Antibody Fv design against free methionine-R-sulfoxide reductase

The target is a bacterial free methionine-R-sulfoxide reductase, or possibly one domain of it. The site spans a helix face, a short strand and the surrounding loops, and mixes hydrophobic side chains with charged ones.

Target sequence: MRLALDHGVCARCATTGQPVVVADVQQFPGHVACDQRSKSEIVLPVRNRQGALFAVLDIDSASLNAFDEQDVRGLTPILQKLQQIG

Starting Fv sequence: VH: QVHLVQSGSELKKPGASVKVSCKASGYSSDNLNIKWVRQAPGQGLEWMGWIDAFFGESAYAQGFTGRFVFSLDTSVDTAFLEISSLKTEDTGIYYCATPLNPYLYDGGGAGARLEVWGRGTLVTVSS VL: QSVLTQPPSASGTPGQSVNISCSGSSSNIGLYHVYWYQQLPGTAPKLLIYRNNRRASGVPDRFSGSKSDTSASLAISGLRSEDEADYYCATSDSSTKTALFGGGTKLTVL

A model of the two together, with the target as the first chain:
Amino acid sequence: MRLALDHGVCARCATTGQPVVVADVQQFPGHVACDQRSKSEIVLPVRNRQGALFAVLDIDSASLNAFDEQDVRGLTPILQKLQQIG
Amino acid sequence: QVHLVQSGSELKKPGASVKVSCKASGYSSDNLNIKWVRQAPGQGLEWMGWIDAFFGESAYAQGFTGRFVFSLDTSVDTAFLEISSLKTEDTGIYYCATPLNPYLYDGGGAGARLEVWGRGTLVTVSS
Amino acid sequence: QSVLTQPPSASGTPGQSVNISCSGSSSNIGLYHVYWYQQLPGTAPKLLIYRNNRRASGVPDRFSGSKSDTSASLAISGLRSEDEADYYCATSDSSTKTALFGGGTKLTVL
Repeated sequence: MRLALDHGVCARCATTGQPVVVADVQQFPGHVACDQRSKSEIVLPVRNRQGALFAVLDIDSASLNAFDEQDVRGLTPILQKLQQIG
Repeated sequence: QVHLVQSGSELKKPGASVKVSCKASGYSSDNLNIKWVRQAPGQGLEWMGWIDAFFGESAYAQGFTGRFVFSLDTSVDTAFLEISSLKTEDTGIYYCATPLNPYLYDGGGAGARLEVWGRGTLVTVSS
Repeated sequence: QSVLTQPPSASGTPGQSVNISCSGSSSNIGLYHVYWYQQLPGTAPKLLIYRNNRRASGVPDRFSGSKSDTSASLAISGLRSEDEADYYCATSDSSTKTALFGGGTKLTVL
């Protein structure tokens, strides 16, 4: 899990509070890549108990188009449990 | 609901310039991501490129990297296409289009998901 | 040079089924999802199929999409006269940082 806002898609997620699903990092707007071998990426907001965004969950893959709506659906309950702890 | 409203038809002479507008309603200005598509008379659809408000970035397809300029005015949620040094072969209908969510599921950047379309602006370049 | 190839025309009679092919390459259809657009005469295009095989809102069940390797197909069953239109496939392309449209297929219903 990354807590950095120095990455374009992470900054989008942090600013809007919405998930970002990137099929190809080389074709997505936003210039900065966290890992030069990364080809696709999913970023989800992580909130504390007060509902404030304090981190993002940033997962990338060496394969294009590795993430879709099933990943958002599968990760959301996990992040909701983390929100209860924070 | 999201709508794209384009400016009206234009009749121009070769060498002139034109600026086509595409006003978005029902959209947050942070989410403006407009794709431009050309259709010459009797021809198919041509992907021209895109412009993104959040990242302040644009990209142009091959063949559209010179006289064609995309811009945004987020204070009025409007995208613009400007064509300079007009040629007769620039005659066509110019569409703006957008995904409902440009940052999910193939909507961003070069994504080909165009859920909302303007009705098109006819630009006629004739001597 | 990246190209999506469609037959320039297709035809059928009411009640028949037709398929419209879209051939691409490993840099586009082989990597990214395929979208189909319908353009009725004198109108803007409208999204018909997204993510290879999913129907956009309001699109009848008789429209279906599929993708295999570097090719895609739009199938229209129970053909009706109102299906007479131009049909375009579209996808992203890794070599250009933009998307592509196929050349379009004019469907005539006889």

All structures and changes in binding described here are computed, with nothing measured at the bench. Binder residues carry H: for the heavy chain or L: for the light chain, and target residues have no prefix. Numbering is sequential along each chain and follows no antibody scheme.

In the starting model, CDR-H1 and CDR-H2 meet the helix bearing Arg12, and CDR-H2 also covers the Phe28 to Gly30 loop. CDR-H3 pairs with the strand backbone at Val21, while the light chain reaches Asp24, Gln27, Leu64, Asn65 and Asp68. Each candidate is built from the best design so far, and its mutations carry forward only where stated.

1. H:Glu57Lys changes a CDR-H2 residue that rests on Pro29 and hydrogen-bonds to the Gly30 backbone. Swapped into the starting design, it is predicted to boost binding, and it is kept. The lysine only grazes Pro29, the hydrogen bond is gone, and H:Phe54 leaves Ala11. These contacts do not explain the gain.

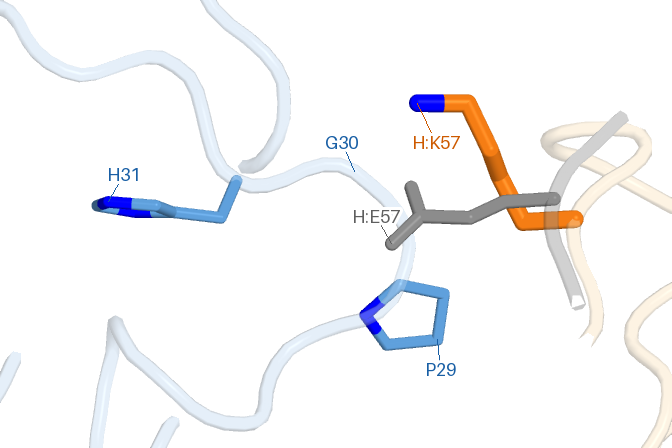
H:Glu57Lys, with the old side chain in gray, the new one in orange, and target residues Pro29, Gly30 and His31 in blue. Only one of the repeated predictions is pictured each time, with dashes for its possible hydrogen bonds; the text follows the consensus of the predictions, so the two can differ.

2. H:Leu104Val shortens a CDR-H3 side chain that brushes Pro19, Val21, Glu69 and Val72. If it goes ahead, the best design so far is expected to remain the better binder. Valine does settle against Val21, so the contacts give no clear reason for the loss.

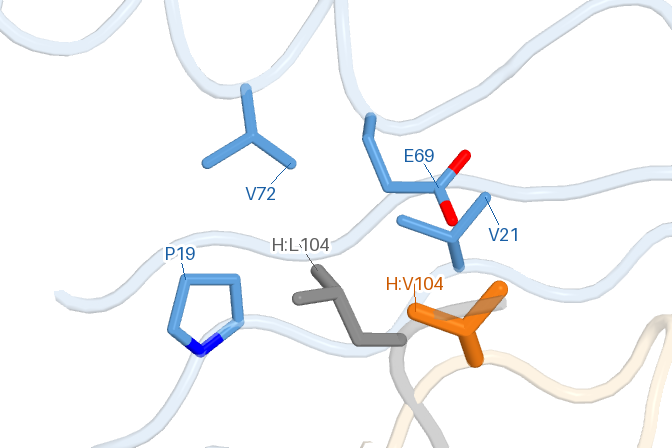
H:Leu104Val beside target residues Pro19, Val21, Glu69 and Val72.

3. H:Phe54Tyr + H:Phe55Leu + H:Leu104Asn alters the same leucine and two CDR-H2 rings. H:Phe54 lies on Arg12, Thr15 and Thr16, and H:Phe55 spans Gly8, Arg12, Phe28, Pro29 and Gly30. For the modelled complex, this change greatly reduces affinity. No reliable pose emerges. Leucine may be unable to bridge helix and loop as the ring does, but its effect cannot be separated from the others.

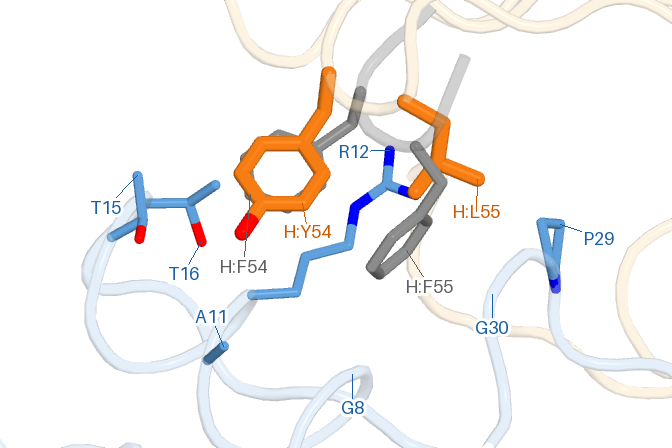
H:Phe54Tyr + H:Phe55Leu near target residues Gly8, Arg12, Thr15 and Pro29.

4. H:Tyr103Arg replaces a CDR-H3 residue that leans on Arg12 and Phe28 and pairs with Val21 backbone to backbone. Predicted binding strength is lower than for the best design so far. Arginine keeps the pairing, lies along Arg12, Gln18, Pro19 and Val20, and hydrogen-bonds to the Pro19 backbone. However, it leaves Phe28, H:Phe54 leaves Thr16, and the salt bridge from L:Arg51 to Asp68 breaks. A positive charge probably suits the space beside Arg12 less well than a ring does.

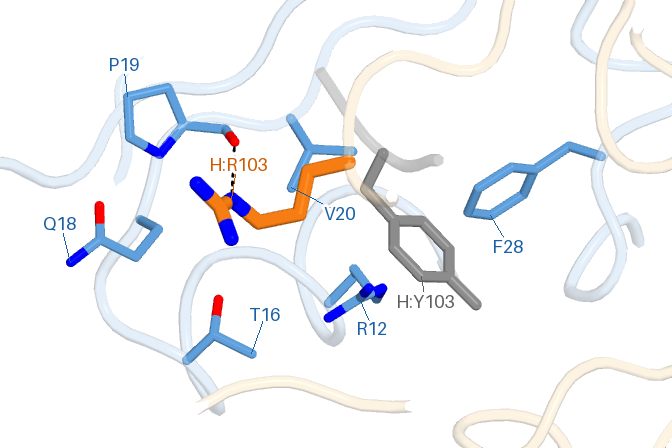
H:Tyr103Arg among target residues Arg12, Gln18, Pro19, Val20 and Phe28.

5. H:Asp106Leu + H:Gly108Tyr + L:Arg51Asn changes two CDR-H3 residues that skim Ala23 and Pro29 respectively, and the CDR-L2 arginine that bridges to Asp68. Built from the best design so far, this candidate is predicted to be the weaker binder. Its placement is uncertain. Losing the charge pair or crowding the loop with a tyrosine could each be responsible.

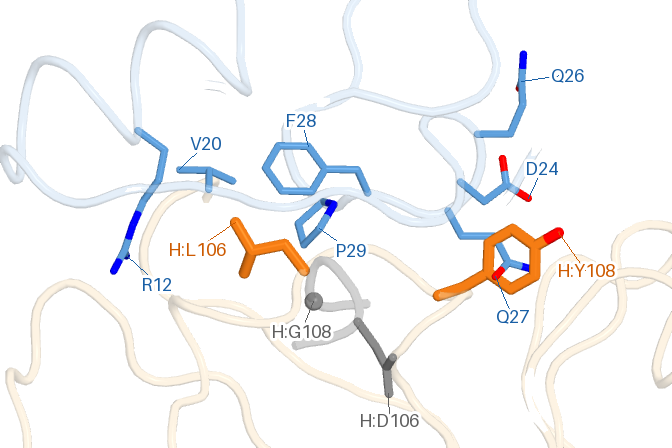
H:Asp106Leu + H:Gly108Tyr laid onto the earlier design's pose, near target residues Asp24, Gln27, Phe28 and Pro29.

6. H:Tyr103Phe + L:Leu31Phe + L:Arg51Glu alters the ring on Arg12 and Phe28, a CDR-L1 leucine, and the partner of Asp68. The leucine touches Leu64 and makes a backbone hydrogen bond to Asn65. Swapped into the best design so far, the set severely impairs computed binding. The model finds no dependable arrangement. Repulsion between the new glutamate and Asp68 is a plausible cause, though it is not tested alone.

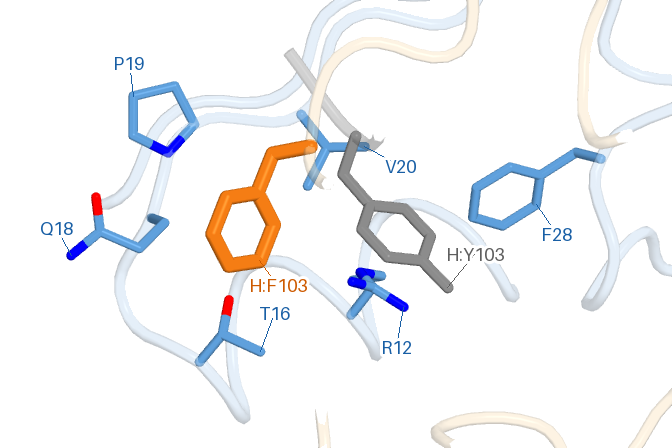
H:Tyr103Phe with target residues Arg12, Thr16, Gln18 and Phe28.

7. H:Asn31Ser + H:Tyr103Lys replaces a CDR-H1 residue that hydrogen-bonds to Arg12, along with the ring on Arg12 and Phe28. If the pair goes ahead, the best design so far is expected to be the better binder by far. The new contacts cannot be assigned. Serine may be too short to reach Arg12, and lysine may repel it.

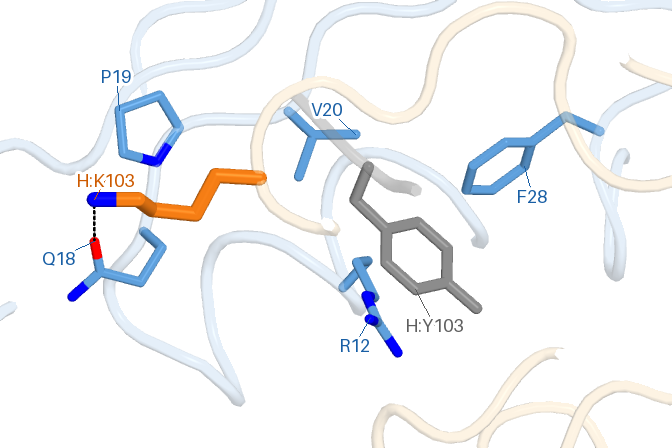
H:Tyr103Lys with target residues Arg12, Gln18, Val20 and Phe28.

8. H:Asn31Asp + H:Leu104Val + L:Lys97Leu changes the asparagine bonded to Arg12, the loosely fitting leucine near Val21, and a CDR-L3 lysine that grazes Gln26 and Gln27. For the modelled complex, this change greatly enhances affinity, and all three mutations are kept. H:Asp31 forms a salt bridge with Arg12, H:Val104 sits against Val21 and Glu69, and L:Leu97 stays in light contact with the glutamines. L:Arg51 gains a salt bridge to Glu69, while H:Phe54 leaves Thr16. Pairing an acid with Arg12 is a likely contributor, especially as the valine alone is unfavorable in candidate 2, but no candidate isolates it.

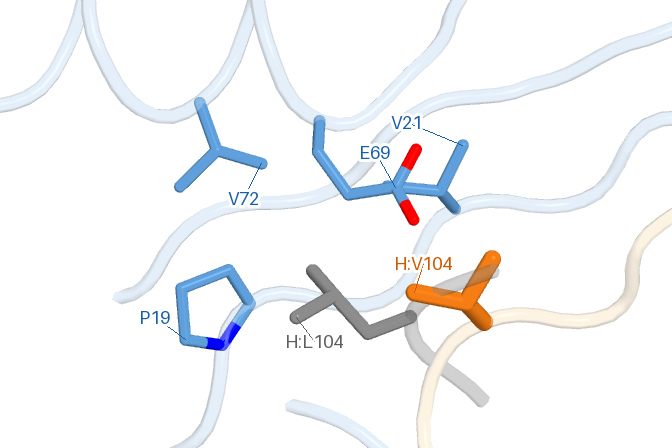
H:Leu104Val with target residues Pro19, Val21, Glu69 and Val72.

9. H:Asp30Tyr + H:Phe55Asn + L:His33Gln replaces an aspartate at the edge of Arg12, the ring spanning Gly8, Arg12 and the Pro29 loop, and a CDR-L1 histidine on Asn65. Predicted binding strength is far lower than for the best design so far. H:Tyr30 reaches Thr16 and L:Gln33 stays on Asn65, but H:Asn55 holds only Pro29, hydrogen-bonding to its backbone. Arg12 turns to a salt bridge with H:Asp52 and loses H:Asp31, H:Pro102 and H:Tyr103. Removing the ring may unsettle this whole cluster.

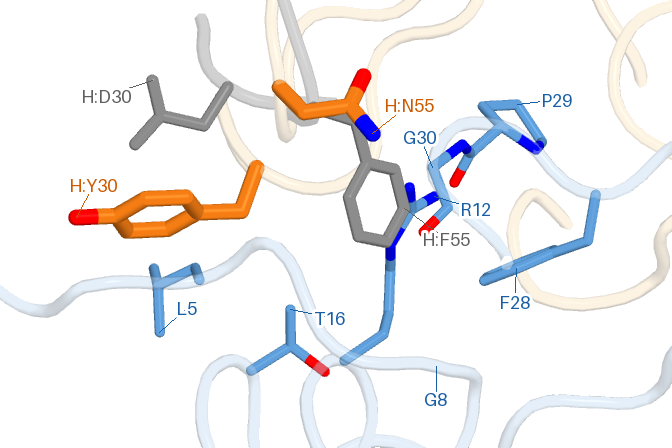
H:Asp30Tyr + H:Phe55Asn around target residues Gly8, Arg12, Thr16 and Pro29.

10. H:Phe55Gln + H:Lys57Phe exchanges that same bridging ring and the lysine that skims Pro29. Made from the best design so far, the candidate is predicted to be much the weaker binder. It has no trustworthy pose. A ring at H:57 apparently cannot make up for one removed from H:55.

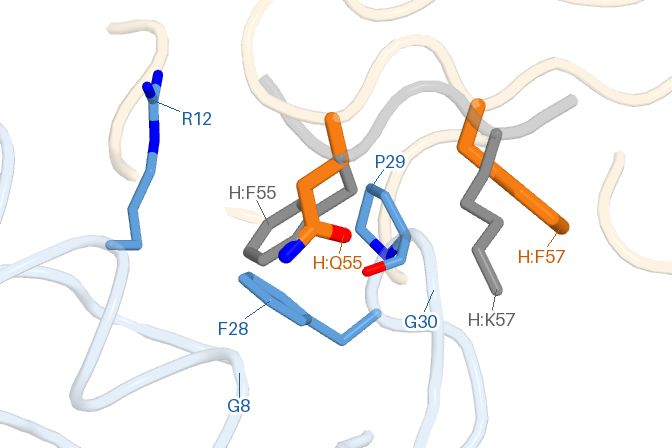
H:Phe55Gln + H:Lys57Phe beside target residues Gly8, Arg12, Phe28, Pro29 and Gly30.

11. H:Tyr105Leu + H:Ala110Pro + L:Leu97Asn alters both CDR3 loops. H:Tyr105 now hydrogen-bonds to Arg12, nestles against Val20, Val22, Phe28 and Pro29, and pairs with the backbone of Val21 and Ala23. The alanine brushes Gln27, and the leucine Gln26 and Gln27. Introduced into the best design so far, these mutations sharply impair predicted binding. The binding geometry is unresolved. Loss of the tyrosine's packing and hydroxyl is a likely cause, although proline could also distort the loop.

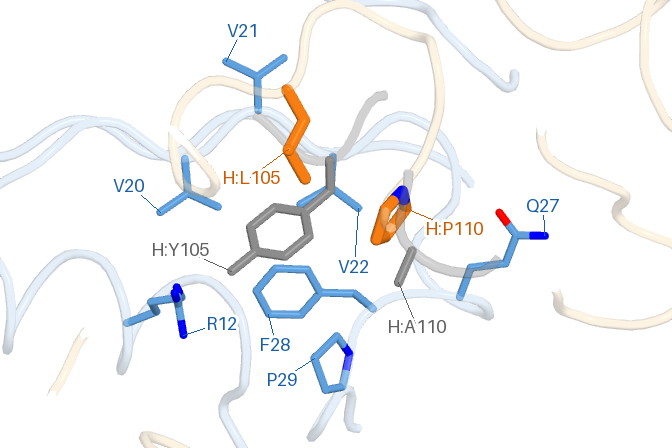
H:Tyr105Leu + H:Ala110Pro with target residues Arg12, Val20, Val22, Gln27 and Phe28.

12. H:Tyr103Phe removes the hydroxyl from a residue that now lies on Arg12, Thr16 and Gln18 and pairs with Val21. If it goes ahead, the best design so far is expected to be roughly matched as a binder, so tyrosine stays. Phenylalanine preserves all these contacts, suggesting that the hydroxyl is dispensable. This points to the light-chain mutations in candidate 6, though the background there differs.

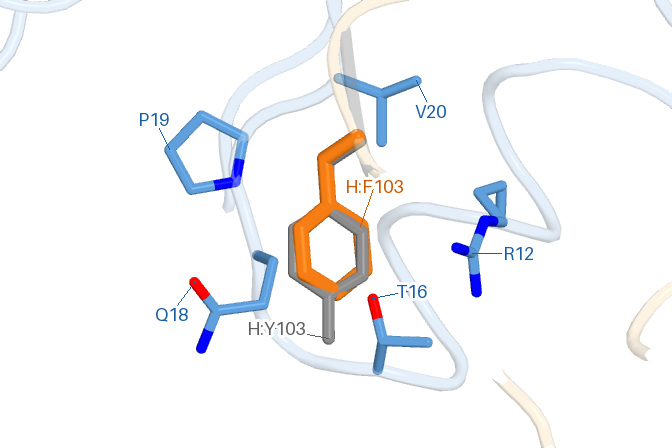
H:Tyr103Phe beside target residues Arg12, Thr16, Gln18, Pro19 and Val20.

13. H:Phe55Tyr adds a hydroxyl to the ring touching Gly8, Arg12, Phe28, Pro29 and Gly30. For the modelled complex, the change is about neutral for affinity and is not kept. Tyrosine hydrogen-bonds to the Gly8 backbone and retains the other contacts. The ring seems to be what counts, and the new bond may only repay the cost of taking the hydroxyl out of water.

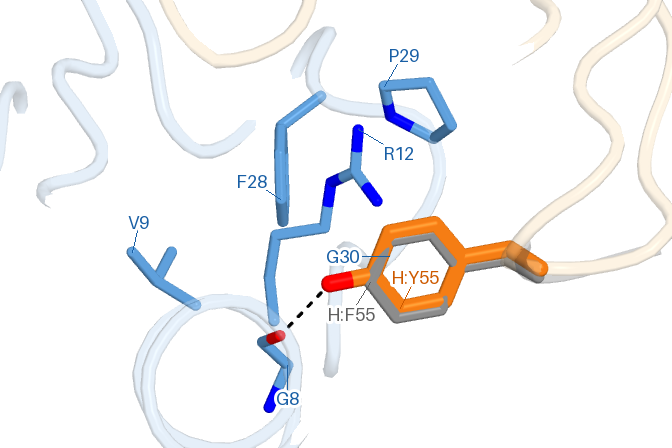
H:Phe55Tyr among target residues Gly8, Arg12, Phe28, Pro29 and Gly30.

14. L:Tyr32His + L:Thr98Glu changes a CDR-L1 tyrosine that hydrogen-bonds to Asp24 and rests on it and Leu64, plus a CDR-L3 threonine that grazes Gln27. Predicted binding strength is higher than for the best design so far, and both mutations are kept. Histidine retains only Leu64, and glutamate remains at the fringe of Gln27. The contacts account for neither the gain nor each mutation's share in it.

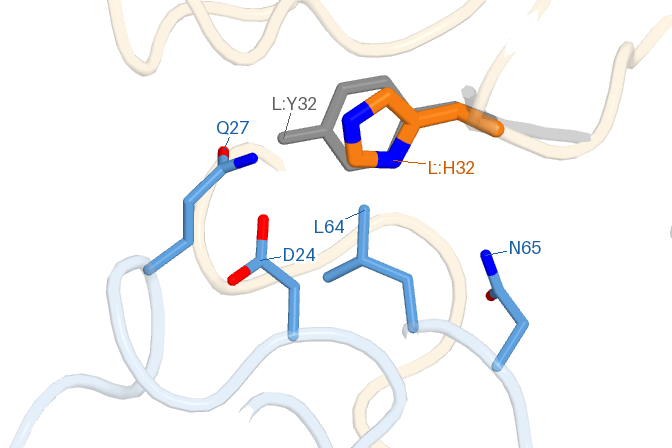
L:Tyr32His near target residues Asp24, Gln27, Leu64 and Asn65.

15. H:Asp31Tyr + L:Ser94Phe puts rings in place of the aspartate paired with Arg12 and a CDR-L3 serine that just reaches Leu64. Built from the best design so far, this candidate is computed to be a far weaker binder. It cannot be placed reliably. Losing the salt bridge is the simplest explanation, but added bulk at L:94 may contribute.

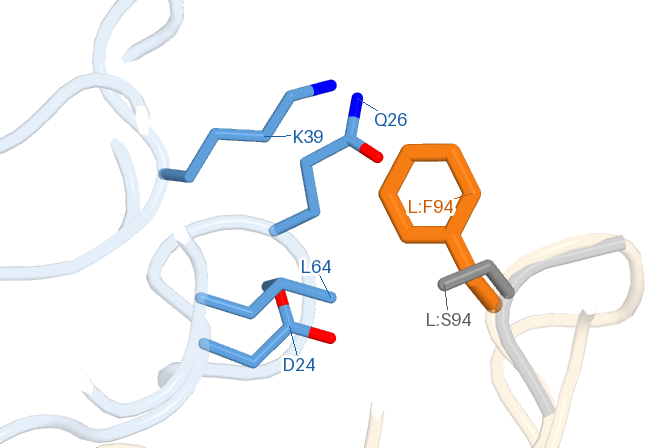
L:Ser94Phe laid onto the earlier design's pose, with target residues Asp24, Gln26, Lys39 and Leu64.

16. H:Phe54Tyr + H:Pro102Lys + L:Ser94Gly changes the ring on Ala11, Arg12 and Thr15, a CDR-H3 proline whose backbone bonds to Arg12, and the serine near Leu64. Swapped into the best design so far, the set greatly impairs predicted binding. H:Tyr54 hydrogen-bonds to Thr15 but leaves Ala11, H:Lys102 keeps the backbone bond, and L:Gly94 skims Gln27. H:Phe55 loses Gly8, and H:Tyr103 shifts from Arg12 and Thr16 toward Pro19 and Val21. A flexible, positive residue replacing proline beside Arg12 might drive that shift, but the other mutations cannot be excluded.

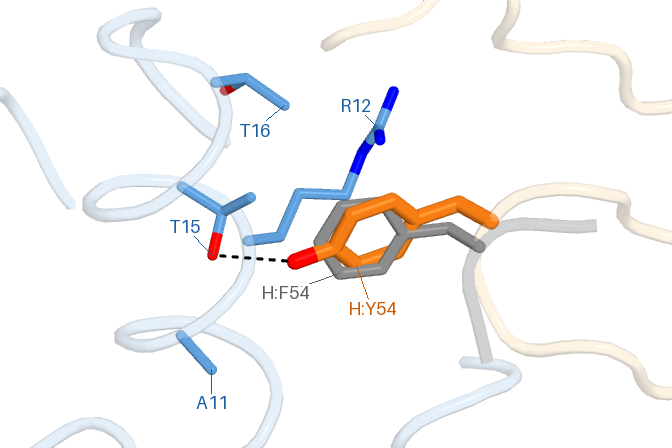
H:Phe54Tyr against target residues Ala11, Arg12, Thr15 and Thr16.

17. L:Leu97Asn puts a polar side chain where leucine now rests against Gln26 and Gln27. If it goes ahead, the best design so far is expected to be about equalled, so leucine stays. Asparagine touches the glutamines only lightly. This packing therefore seems to matter little, which points to the heavy-chain mutations as the cause of the loss in candidate 11.

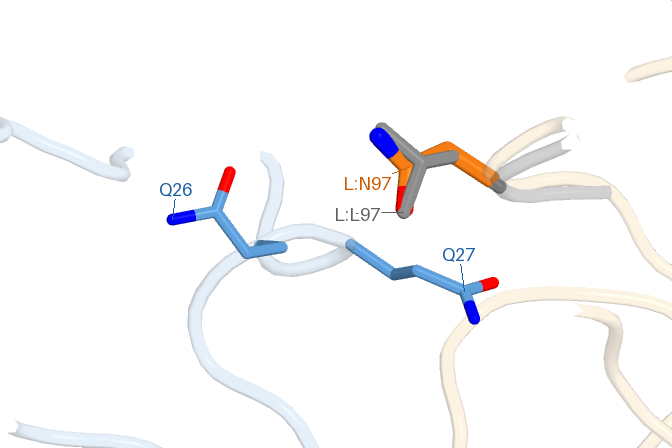
L:Leu97Asn beside target residues Gln26 and Gln27.

The best design overall is candidate 14, which carries H:Asn31Asp + H:Glu57Lys + H:Leu104Val + L:Tyr32His + L:Lys97Leu + L:Thr98Glu. It is predicted to bind far better than the starting design, and its interface is modelled with confidence.

Final Fv sequence: VH: QVHLVQSGSELKKPGASVKVSCKASGYSSDDLNIKWVRQAPGQGLEWMGWIDAFFGKSAYAQGFTGRFVFSLDTSVDTAFLEISSLKTEDTGIYYCATPLNPYVYDGGGAGARLEVWGRGTLVTVSS VL: QSVLTQPPSASGTPGQSVNISCSGSSSNIGLHHVYWYQQLPGTAPKLLIYRNNRRASGVPDRFSGSKSDTSASLAISGLRSEDEADYYCATSDSSTLEALFGGGTKLTVL

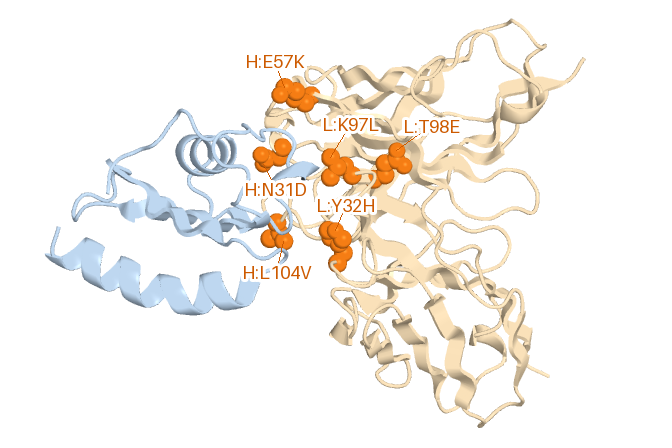
The whole final complex, with the target in pale blue, the binder in pale orange, and side chains that differ from the start as orange spheres.

The predictions favor a binder that surrounds Arg12 with an acid at H:31, a backbone hydrogen bond from H:Pro102, and aromatic rings at H:54, H:55, H:103 and H:105. Phenylalanine and tyrosine serve about equally at H:55 and H:103, whereas tyrosine at H:54 appears only in unfavorable combinations. In the favored pose, CDR-H3 pairs with the backbone of Val21 and Ala23, and H:Tyr105 covers the hydrophobic patch of Val20, Val22, Phe28 and Pro29. The acidic side of the site meets arginines, with L:Arg51 against Asp68 and H:Arg113 bridging to Glu69, while CDR-L1 covers Leu64 and Asn65.

At the rim, the predictions prefer lysine to glutamate at H:57, favor L:His32 together with L:Glu98, and accept leucine or asparagine at L:97. Valine at H:104 is supported only in combination. They disfavor a positive side chain at H:103. On the less direct evidence of combined mutations, they also disfavor removing the ring at H:55 or H:105, the acid at H:31, the proline at H:102 or the arginine at L:51.